Heavy-chain substitutions in an antibody Fv against dynein light chain roadblock

The starting design was an antibody Fv that sat across the N-terminal helix and adjoining beta sheet of its target, dynein light chain roadblock. Nothing here was measured: the structures and the outcomes alike are computed predictions. HC and LC denote the antibody's heavy and light chains, and residues are numbered sequentially along each chain, not by an antibody scheme.

Target sequence: MAEVEETIKRIQSQKGVQGIIIVNAEGIPIKSTLDNSSTVQYAGNVHQLLMKARGMVRDIDPQNDLTFLRVRSKKNEIMIAPDKDYFLIVVQNPTE

Starting design: VH: QITLKESGPTLVKPTQTLTLTCTFSGFGNLAFMEDFSWIRQPPGKALEWLASINEYYDKYYNPSLKSRLTVTKDTSKNQVVLTMTNMDPVDTATYYCARIDIDGLDYWGQGTLVTVSS VL: DIQMTQSPSSLSTSVGDRVTITCRASQDIDDDLAWYQQKPGKAPKLLIYDADKLQSGVASRFSGSGSGTDFTFTISSLQPEDVATYFCQQLYGFPWTFGQGTKLEIK

Co-folded model of the target and the binder:
């Protein structure tokens, strides 16, 4: 799993990245650069949002799959890359 | 352990569309987080970056070729695909896929030569 | 686009000699520069990143230096297996661009 640590380091080095969380399919965080409280809040809320977004994409087109979800708010942007067994959460400064 | 392999046609006629597939392995269950690039090298000439697709599925293209290129990533198939339209003999080159890390392009496929001729 | 100019375009020298290759960027690229080795018929291999950092598994005779616009790649003592073409690449901005290469041969 040395490649996991290298990839986390690469993403964390990107300009404006505040934190990274990797969450398994059950919604349990397995890696995080944020404090425990923030990690739990992001993981739980994003997991629920992903379930709904995946359902929507497949309801509209059963041959389609959600590949990426981006949530932009006033104070940050939450980048969400789902996968079969995991999903990646990156919290970053708002993009211009 | 990490491997990248390019596949696709080796001979293409002018005006046709080229589709190249990079099949990757060795990244485990977290391959979806990886950032991949396509680079080409005309015989005896410099390397030219074509396109990249990152962990966010953001796509970047060489501006000189942007209208002709499409890159996609499908981690369920372990593939990154490059499509290049309206091929011309000047596009004859070896095409590589590579992984980017903070260290640069640290893993490359062996490359595939694509010849464009009438 | 950021142009990368290498010098010399080719070089022939003896085993054991010190080899120096330079790369100049058309604008300040900080230290976002990589050096690659490419042998005939093979893909490039990353040797140096961030201008002066040695990639894992690469022999210590290879080194790099510089920042801004002027960069140098050095082989402290040339070995027979170092016959190849060497390229610099900037990773400062898109489009990423490469030097035209330096072909290194042994006399």
């Amino acid at each position: 799993m040395a490649e996991v640590e290298e990839t986390i380091k690469r993403i964390q080095s990107q300009k404006g990245v505040q934190g990274i969380i990797i969450v398994n399919a059950e919604g349990i965080p397995i890696k995080s650069t944020l404090d425990n409280s923030s990690t739990v809040q992001y993981a739980g809320n994003v997991h629920q949002l992903l379930m709904k977004a995946r359902g929507m994409v497949r309801d509209i087109d059963p041959q389609n799959d959600l590949t990426f979800l981006r949530v932009r708010s006033k104070k940050n942007e939450i980048m969400i890359a789902p996968d079969k067994d995991y999903f990646l959460i990156v919290v970053q400064n708002p993009t211009e | 352990q990490i491997t990248l392999k390019e596949s696709g046609p080796t001979l293409v006629k002018p005006t046709q569309t080229l589709t190249l597939t990079c099949t990757f392995s060795g990244f485990g269950n977290l391959a979806f987080m990886e950032d991949f690039s396509w680079i080409r090298q005309p015989p005896g000439k410099a390397l030219e970056w074509l396109a990249s697709i990152n962990e966010y599925y953001d796509k970047y293209y060489n501006p000189s070729l942007k209208s002709r290129l499409t890159v996609t990533k499908d981690t369920s198939k372990n593939q990154v695909v490059l499509t290049m339209t309206n091929m011309d003999p000047v596009d004859t080159a070896t095409y590589y896929c590579a992984r980017i890390d903070i260290d640069g392009l640290d893993y490359w496929g062996q490359g595939t030569l694509v010849t464009v001729s009438s | 686009d950021i142009q990368m100019t290498q010098s010399p375009s080719s070089l022939s020298t003896s085993v054991g000699d010190r080899v120096t290759i330079t790369c100049r960027a058309s604008q300040d690229i900080d230290d976002d520069l990589a050096w690659y080795q490419q042998k005939p018929g093979k893909a490039p291999k990353l040797l140096i990143y961030d201008a002066d950092k040695l990639q894992s598994g690469v022999a210590s005779r290879f080194s790099g230096s510089g920042s801004g616009t002027d960069f140098t790649f050095t082989i402290s003592s040339l070995q027979p297996e170092d016959v190849a073409t060497y390229f610099c690449q900037q990773l400062y901005g898109f489009p990423w661009t490469f030097g035209q290469g330096t072909k290194l041969e042994i006399k």

The interface was formed by the HC. In CDR-H1, HC Phe32 lay among target Ala81, Asp83, Tyr86, Phe87 and Leu88, while HC Leu30, Met33 and Glu34 reached the helix. In CDR-H2, HC Tyr56 rested on the sheet, and HC Glu55 and Asp58 formed salt bridges with target Arg10 and Arg70, respectively. CDR-H3 stood beside the helix, and HC Thr75 in the framework hydrogen-bonded to target Asp83. Each round was built on the best design so far and compared with it.

Round 1 made the substitution HC F32I, and the predicted effect was strongly negative. The phenylalanine ring had fitted against target Ala81, Asp83 and the strand from Tyr86 to Leu88. With isoleucine, the antibody could not be placed reliably on the target. Isoleucine is hydrophobic too, but it is shorter and branches near the backbone, so it probably could not cover the same surface.

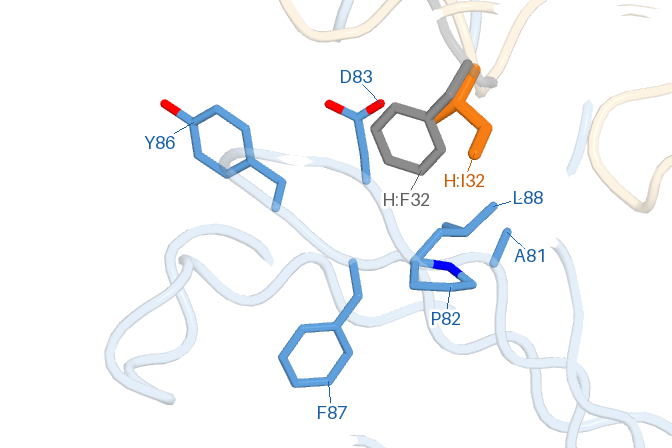
HC F32I laid onto the earlier design's pose near target Ala81, Tyr86 and Leu88, with the old side chain gray, the new one orange and target residues blue. Each close-up shows one of several predicted models, with close polar atoms joined by dashes; the description keeps to bonds found in a majority of the models.

Round 2 tried HC F32R, which was predicted to impair binding severely. No dependable binding geometry emerged. Arginine could in principle pair with target Asp83, but the surface that the ring had covered was largely nonpolar, and burying a charge there was likely costly.

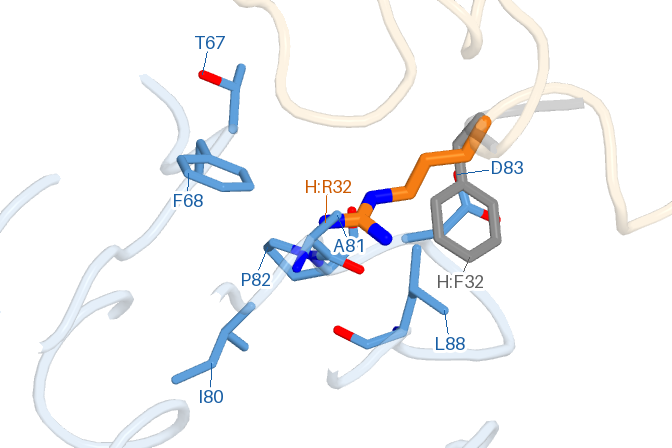
HC F32R laid onto the earlier design's pose, with target Phe68, Ala81, Asp83 and Leu88.

In round 3, HC N29W was far inferior by the score. The small asparagine had leaned on target Tyr86, whereas the tryptophan variant had no trustworthy placement. The bulky indole may have crowded this edge of the site or disturbed CDR-H1.

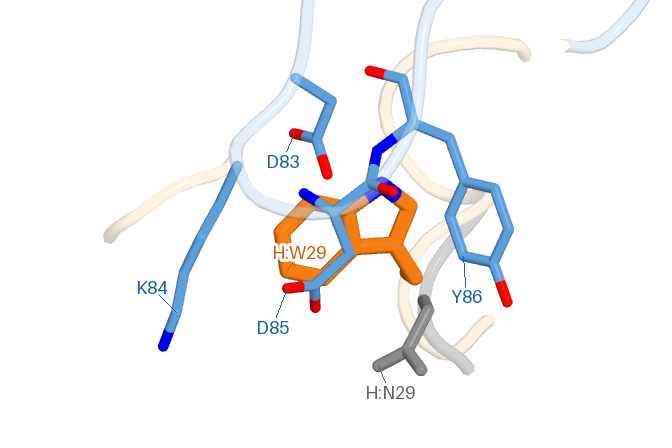
HC N29W superimposed on the earlier design's pose, beside target Asp83, Lys84, Asp85 and Tyr86.

Round 4 combined HC Y56K+D58Q, with a large negative predicted effect. HC Tyr56 had covered target Phe68, Met79 and Val90 and hydrogen-bonded to Gln14, while HC Asp58 had paired with target Arg70. The new complex was too uncertain to interpret. Putting lysine against a hydrophobic patch and removing a salt bridge were both plausible costs, and the round did not separate them.

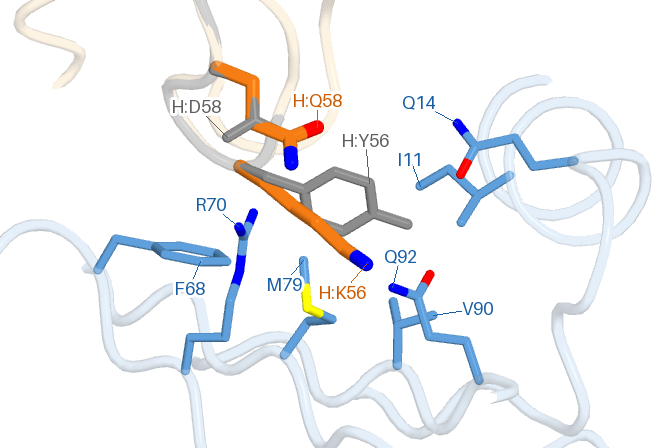
HC Y56K+D58Q laid onto the earlier design's pose, with target Gln14, Phe68, Arg70, Met79 and Val90.

HC L30Y+I102L, in round 5, was predicted to impair binding greatly. HC Leu30 had touched target Val4 and Tyr86, and HC Ile102 had lain against target Arg10. Neither replacement could be located with confidence. Tyrosine may have been too large for the space between helix and sheet, though the altered branching in CDR-H3 could also have mattered.

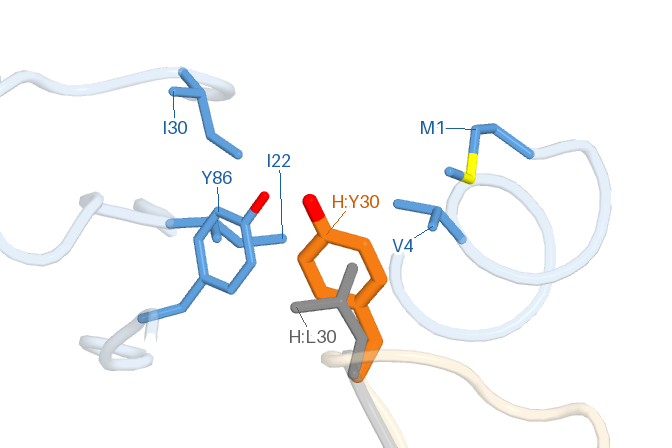
HC L30Y superimposed on the earlier design's pose, near target Val4, Ile22 and Tyr86.

Round 6 introduced HC E55S, and the variant was far inferior by the score. The glutamate had formed a salt bridge with target Arg10, hydrogen-bonded to Gln14 and lain against Ile11 and Leu88. The serine variant settled into no reliable arrangement. A small polar side chain probably replaced neither the charge pairing nor the nonpolar contact.

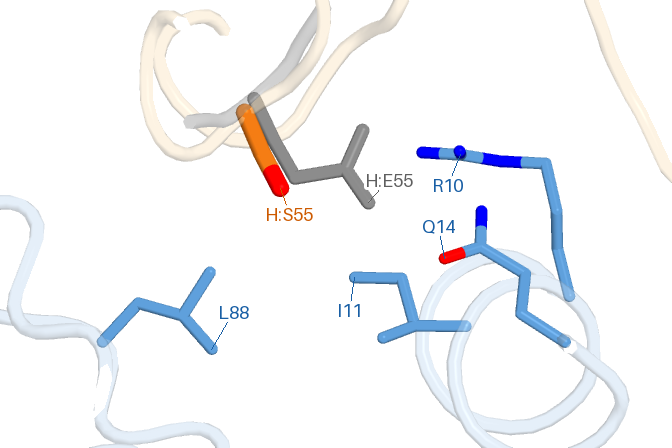
HC E55S with target Arg10, Ile11, Gln14 and Leu88.

Round 7 introduced HC D101N, which was predicted to improve binding. In CDR-H3, the aspartate had held its negative charge close to that of target Glu6. Asparagine, similar in size but neutral, only grazed target Glu6 and Arg10, so the gain likely came from relief of repulsion. The substitution was carried forward.

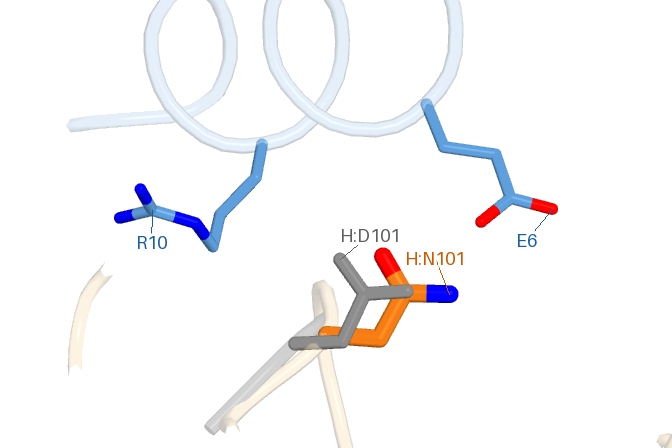
HC D101N with target Glu6 and Arg10.

Round 8 combined HC E55V+Y60H, and the predicted effect was positive. Valine gave up the glutamate's contacts with target Arg10, Ile11 and Gln14 but stayed against Leu88, and HC Asp35 came into contact with target Arg10. Neither tyrosine nor histidine at HC position 60 touched the target consistently. Set beside the serine result, this suggested that nonpolar bulk at HC position 55 mattered more than charge, although an indirect contribution from the histidine could not be excluded. Both substitutions joined HC D101N in the best design so far.

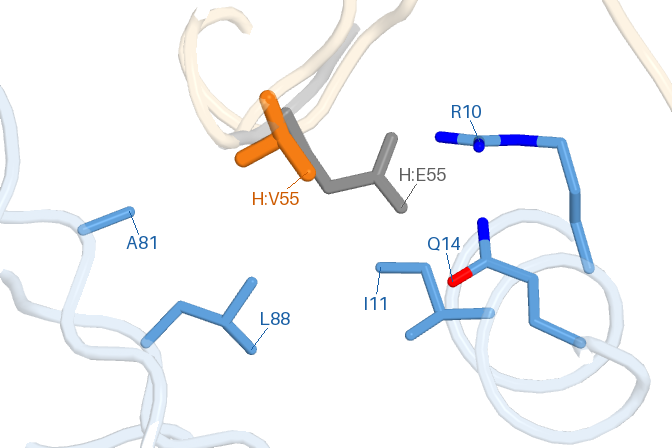
HC E55V with target Arg10, Ile11, Gln14, Ala81 and Leu88.

In round 9, HC Y56M+D58Y had a strongly negative predicted effect. The pair removed the ring that lay on target Phe68, Met79 and Val90, its hydrogen bond to Gln14, and the salt bridge to Arg70. What the new side chains did was unclear, since no credible complex resulted. Flexible methionine may have been a poor substitute for a flat ring, but this round alone could not assign the loss.

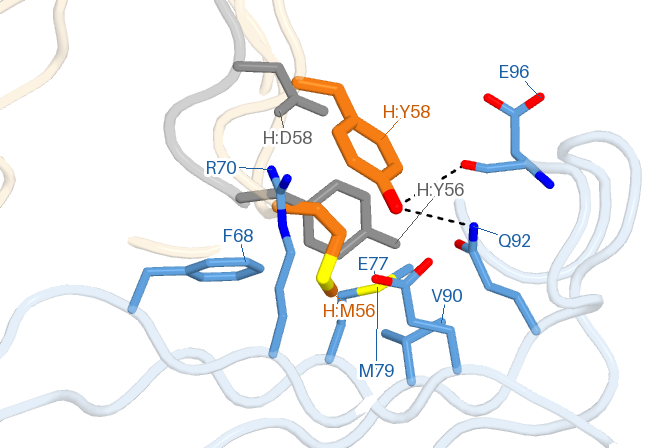
HC Y56M+D58Y with target Phe68, Arg70, Met79 and Val90.

Round 10 tested HC F32H, which was far inferior by the score. The contacts with target Ala81, Asp83 and Tyr86 to Leu88 gave way to an uncertain placement. Histidine kept a flat ring, but a smaller and more polar one. Together with isoleucine and arginine, it suggested that this site needed both the shape and the hydrophobicity of phenylalanine.

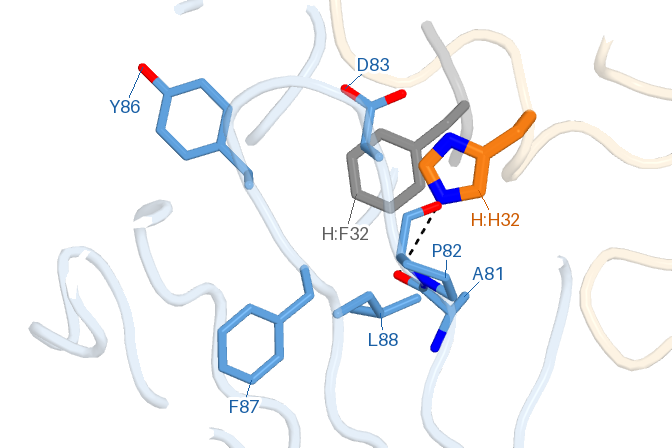
HC F32H with target Ala81, Asp83, Tyr86, Phe87 and Leu88.

HC L30V+D35E followed in round 11 and was predicted to impair binding. In the best design so far, HC Leu30 reached target Val4, Ile22 and Tyr86; the shorter valine reached only Val4. HC Asp35 lay against target Arg10 and formed a salt bridge with it, and glutamate did the same. The lost hydrophobic contact was the visible difference, but it was not necessarily the cause.

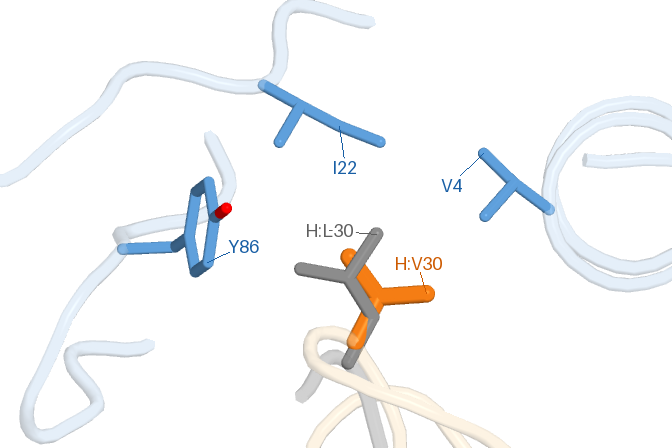
HC L30V with target Val4, Ile22 and Tyr86.

For HC V55P+Y56F, in round 12, the predicted effect was strongly negative. Proline touched target Leu88 as valine had. Phenylalanine kept target Met79 and Val90, lost Phe68 and the hydrogen bond to Gln14, and shifted toward Ile80, Ala81 and Leu88. Elsewhere, target Arg10 gained a salt bridge with HC Glu34 and a backbone hydrogen bond with HC Ile100, and HC Tyr57 met target Phe68. These contacts did not readily explain so large a loss. Proline may have strained CDR-H2, or the tyrosine hydroxyl may have helped position the ring.

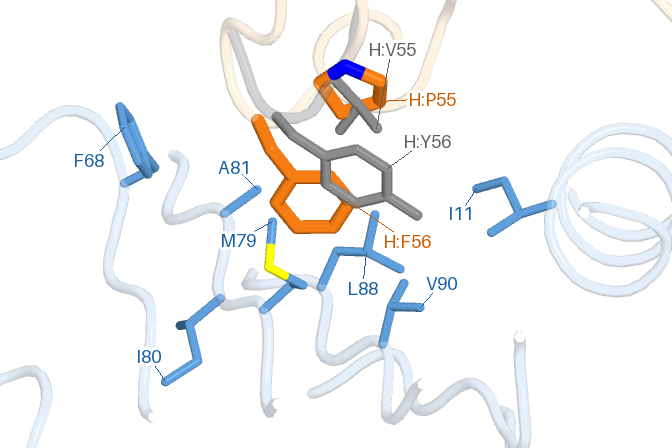
HC V55P+Y56F with target Phe68, Met79, Ile80, Ala81, Leu88 and Val90.

Round 13 paired HC F32L+Y57S and came out far inferior by the score. It removed the ring seated by target Tyr86 and Leu88, along with the tyrosine that touched target Thr67, and left the binding mode unresolved. The earlier substitutions at HC position 32 made leucine a likely cause, but the serine was never tested alone.

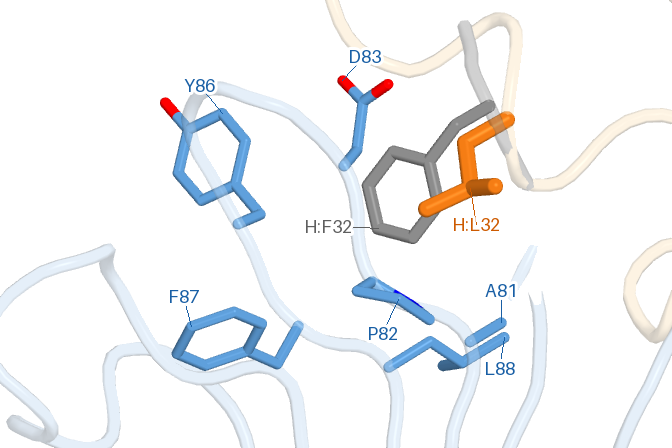
HC F32L with target Ala81, Asp83, Tyr86, Phe87 and Leu88.

In round 14, HC E34L+Y56M was predicted to impair binding sharply. HC Glu34 had hydrogen-bonded to target Thr7, which a leucine side chain cannot do, and methionine again replaced the ring on target Phe68, Met79 and Val90. The model gave no firm position for the variant. Either loss could have been responsible.

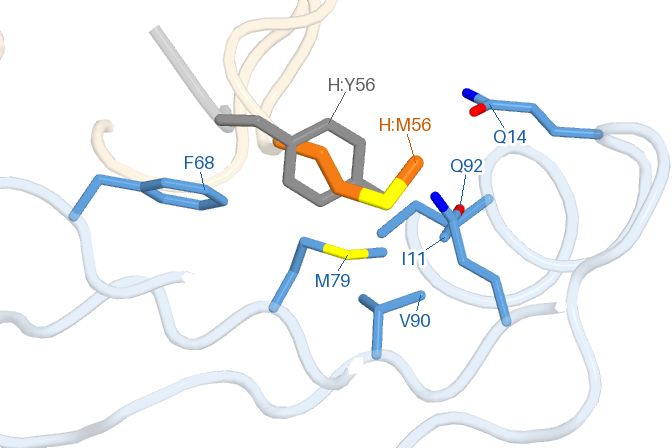
HC Y56M with target Gln14, Phe68, Met79 and Val90.

Round 15 tested HC D35E alone, and its predicted effect was negative. Both acids lay against target Arg10 and formed a salt bridge with it, so the contacts offered no explanation; the longer side chain perhaps fitted less comfortably. Because this substitution was unfavorable by itself, the loss in round 11 could not simply be attributed to HC L30V.

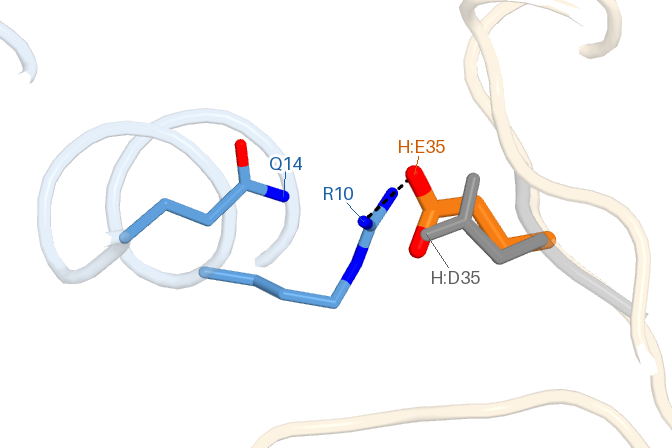
HC D35E with target Arg10 and Gln14.

Round 16 combined HC N29P+D58Y, which was superior by the score. Proline kept the asparagine's contact with target Tyr86 and may have stiffened CDR-H1. HC Tyr58 exchanged the salt bridge to target Arg70 for a hydrogen bond and added contact with Phe68 and Met79, a plausible fit for a ring with a polar tip. HC Tyr56 gained target Ala81 while losing Val90 and its hydrogen bond to Gln14. Both substitutions were kept, and neither could be credited alone. Since HC Tyr58 was accommodated here, HC Y56M became the likelier cause of the loss in round 9.

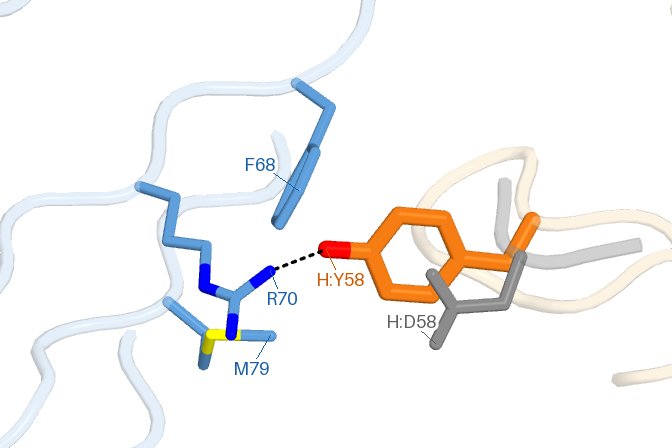
HC D58Y with target Phe68, Arg70 and Met79.

The best design overall carried HC N29P+E55V+D58Y+Y60H+D101N, with the LC unchanged. It was far superior to the starting design by the score, and its interface was predicted with confidence.

Final design: VH: QITLKESGPTLVKPTQTLTLTCTFSGFGPLAFMEDFSWIRQPPGKALEWLASINVYYYKHYNPSLKSRLTVTKDTSKNQVVLTMTNMDPVDTATYYCARINIDGLDYWGQGTLVTVSS VL: DIQMTQSPSSLSTSVGDRVTITCRASQDIDDDLAWYQQKPGKAPKLLIYDADKLQSGVASRFSGSGSGTDFTFTISSLQPEDVATYFCQQLYGFPWTFGQGTKLEIK

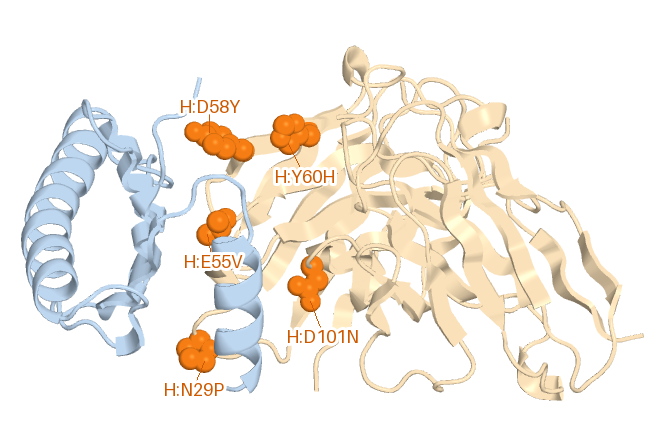
The whole final complex, with the target pale blue, the binder pale orange and the side chains that differ from the start as orange spheres.

Against this target, the predictions favored aromatic side chains on the sheet. HC Phe32 and Tyr56 appeared to carry the interface: every variant that replaced either fell far behind, although only Phe32 was changed in isolation. Around them, the favored design placed HC Leu30 and Met33 between helix and sheet, compact HC Pro29 against target Tyr86, nonpolar HC Val55 on target Leu88, and HC Tyr58 across target Phe68, Met79 and Arg70.

Along the helix, the predictions favored the short acid HC Asp35 at target Arg10 and neutral HC Asn101 at target Glu6. In the final model, that glutamate hydrogen-bonded to HC Asn101 and formed a salt bridge with HC Arg99, while HC Asp106 remained an untested like charge nearby. HC Glu34 held target Thr7, and HC Ile102 lay along target Lys9, Arg10 and Ser13. The changes to avoid, by these predictions, were replacement of HC Phe32 or Tyr56, tryptophan at HC position 29, serine at HC position 55, a longer acid at HC position 35, and a negative charge at HC position 101.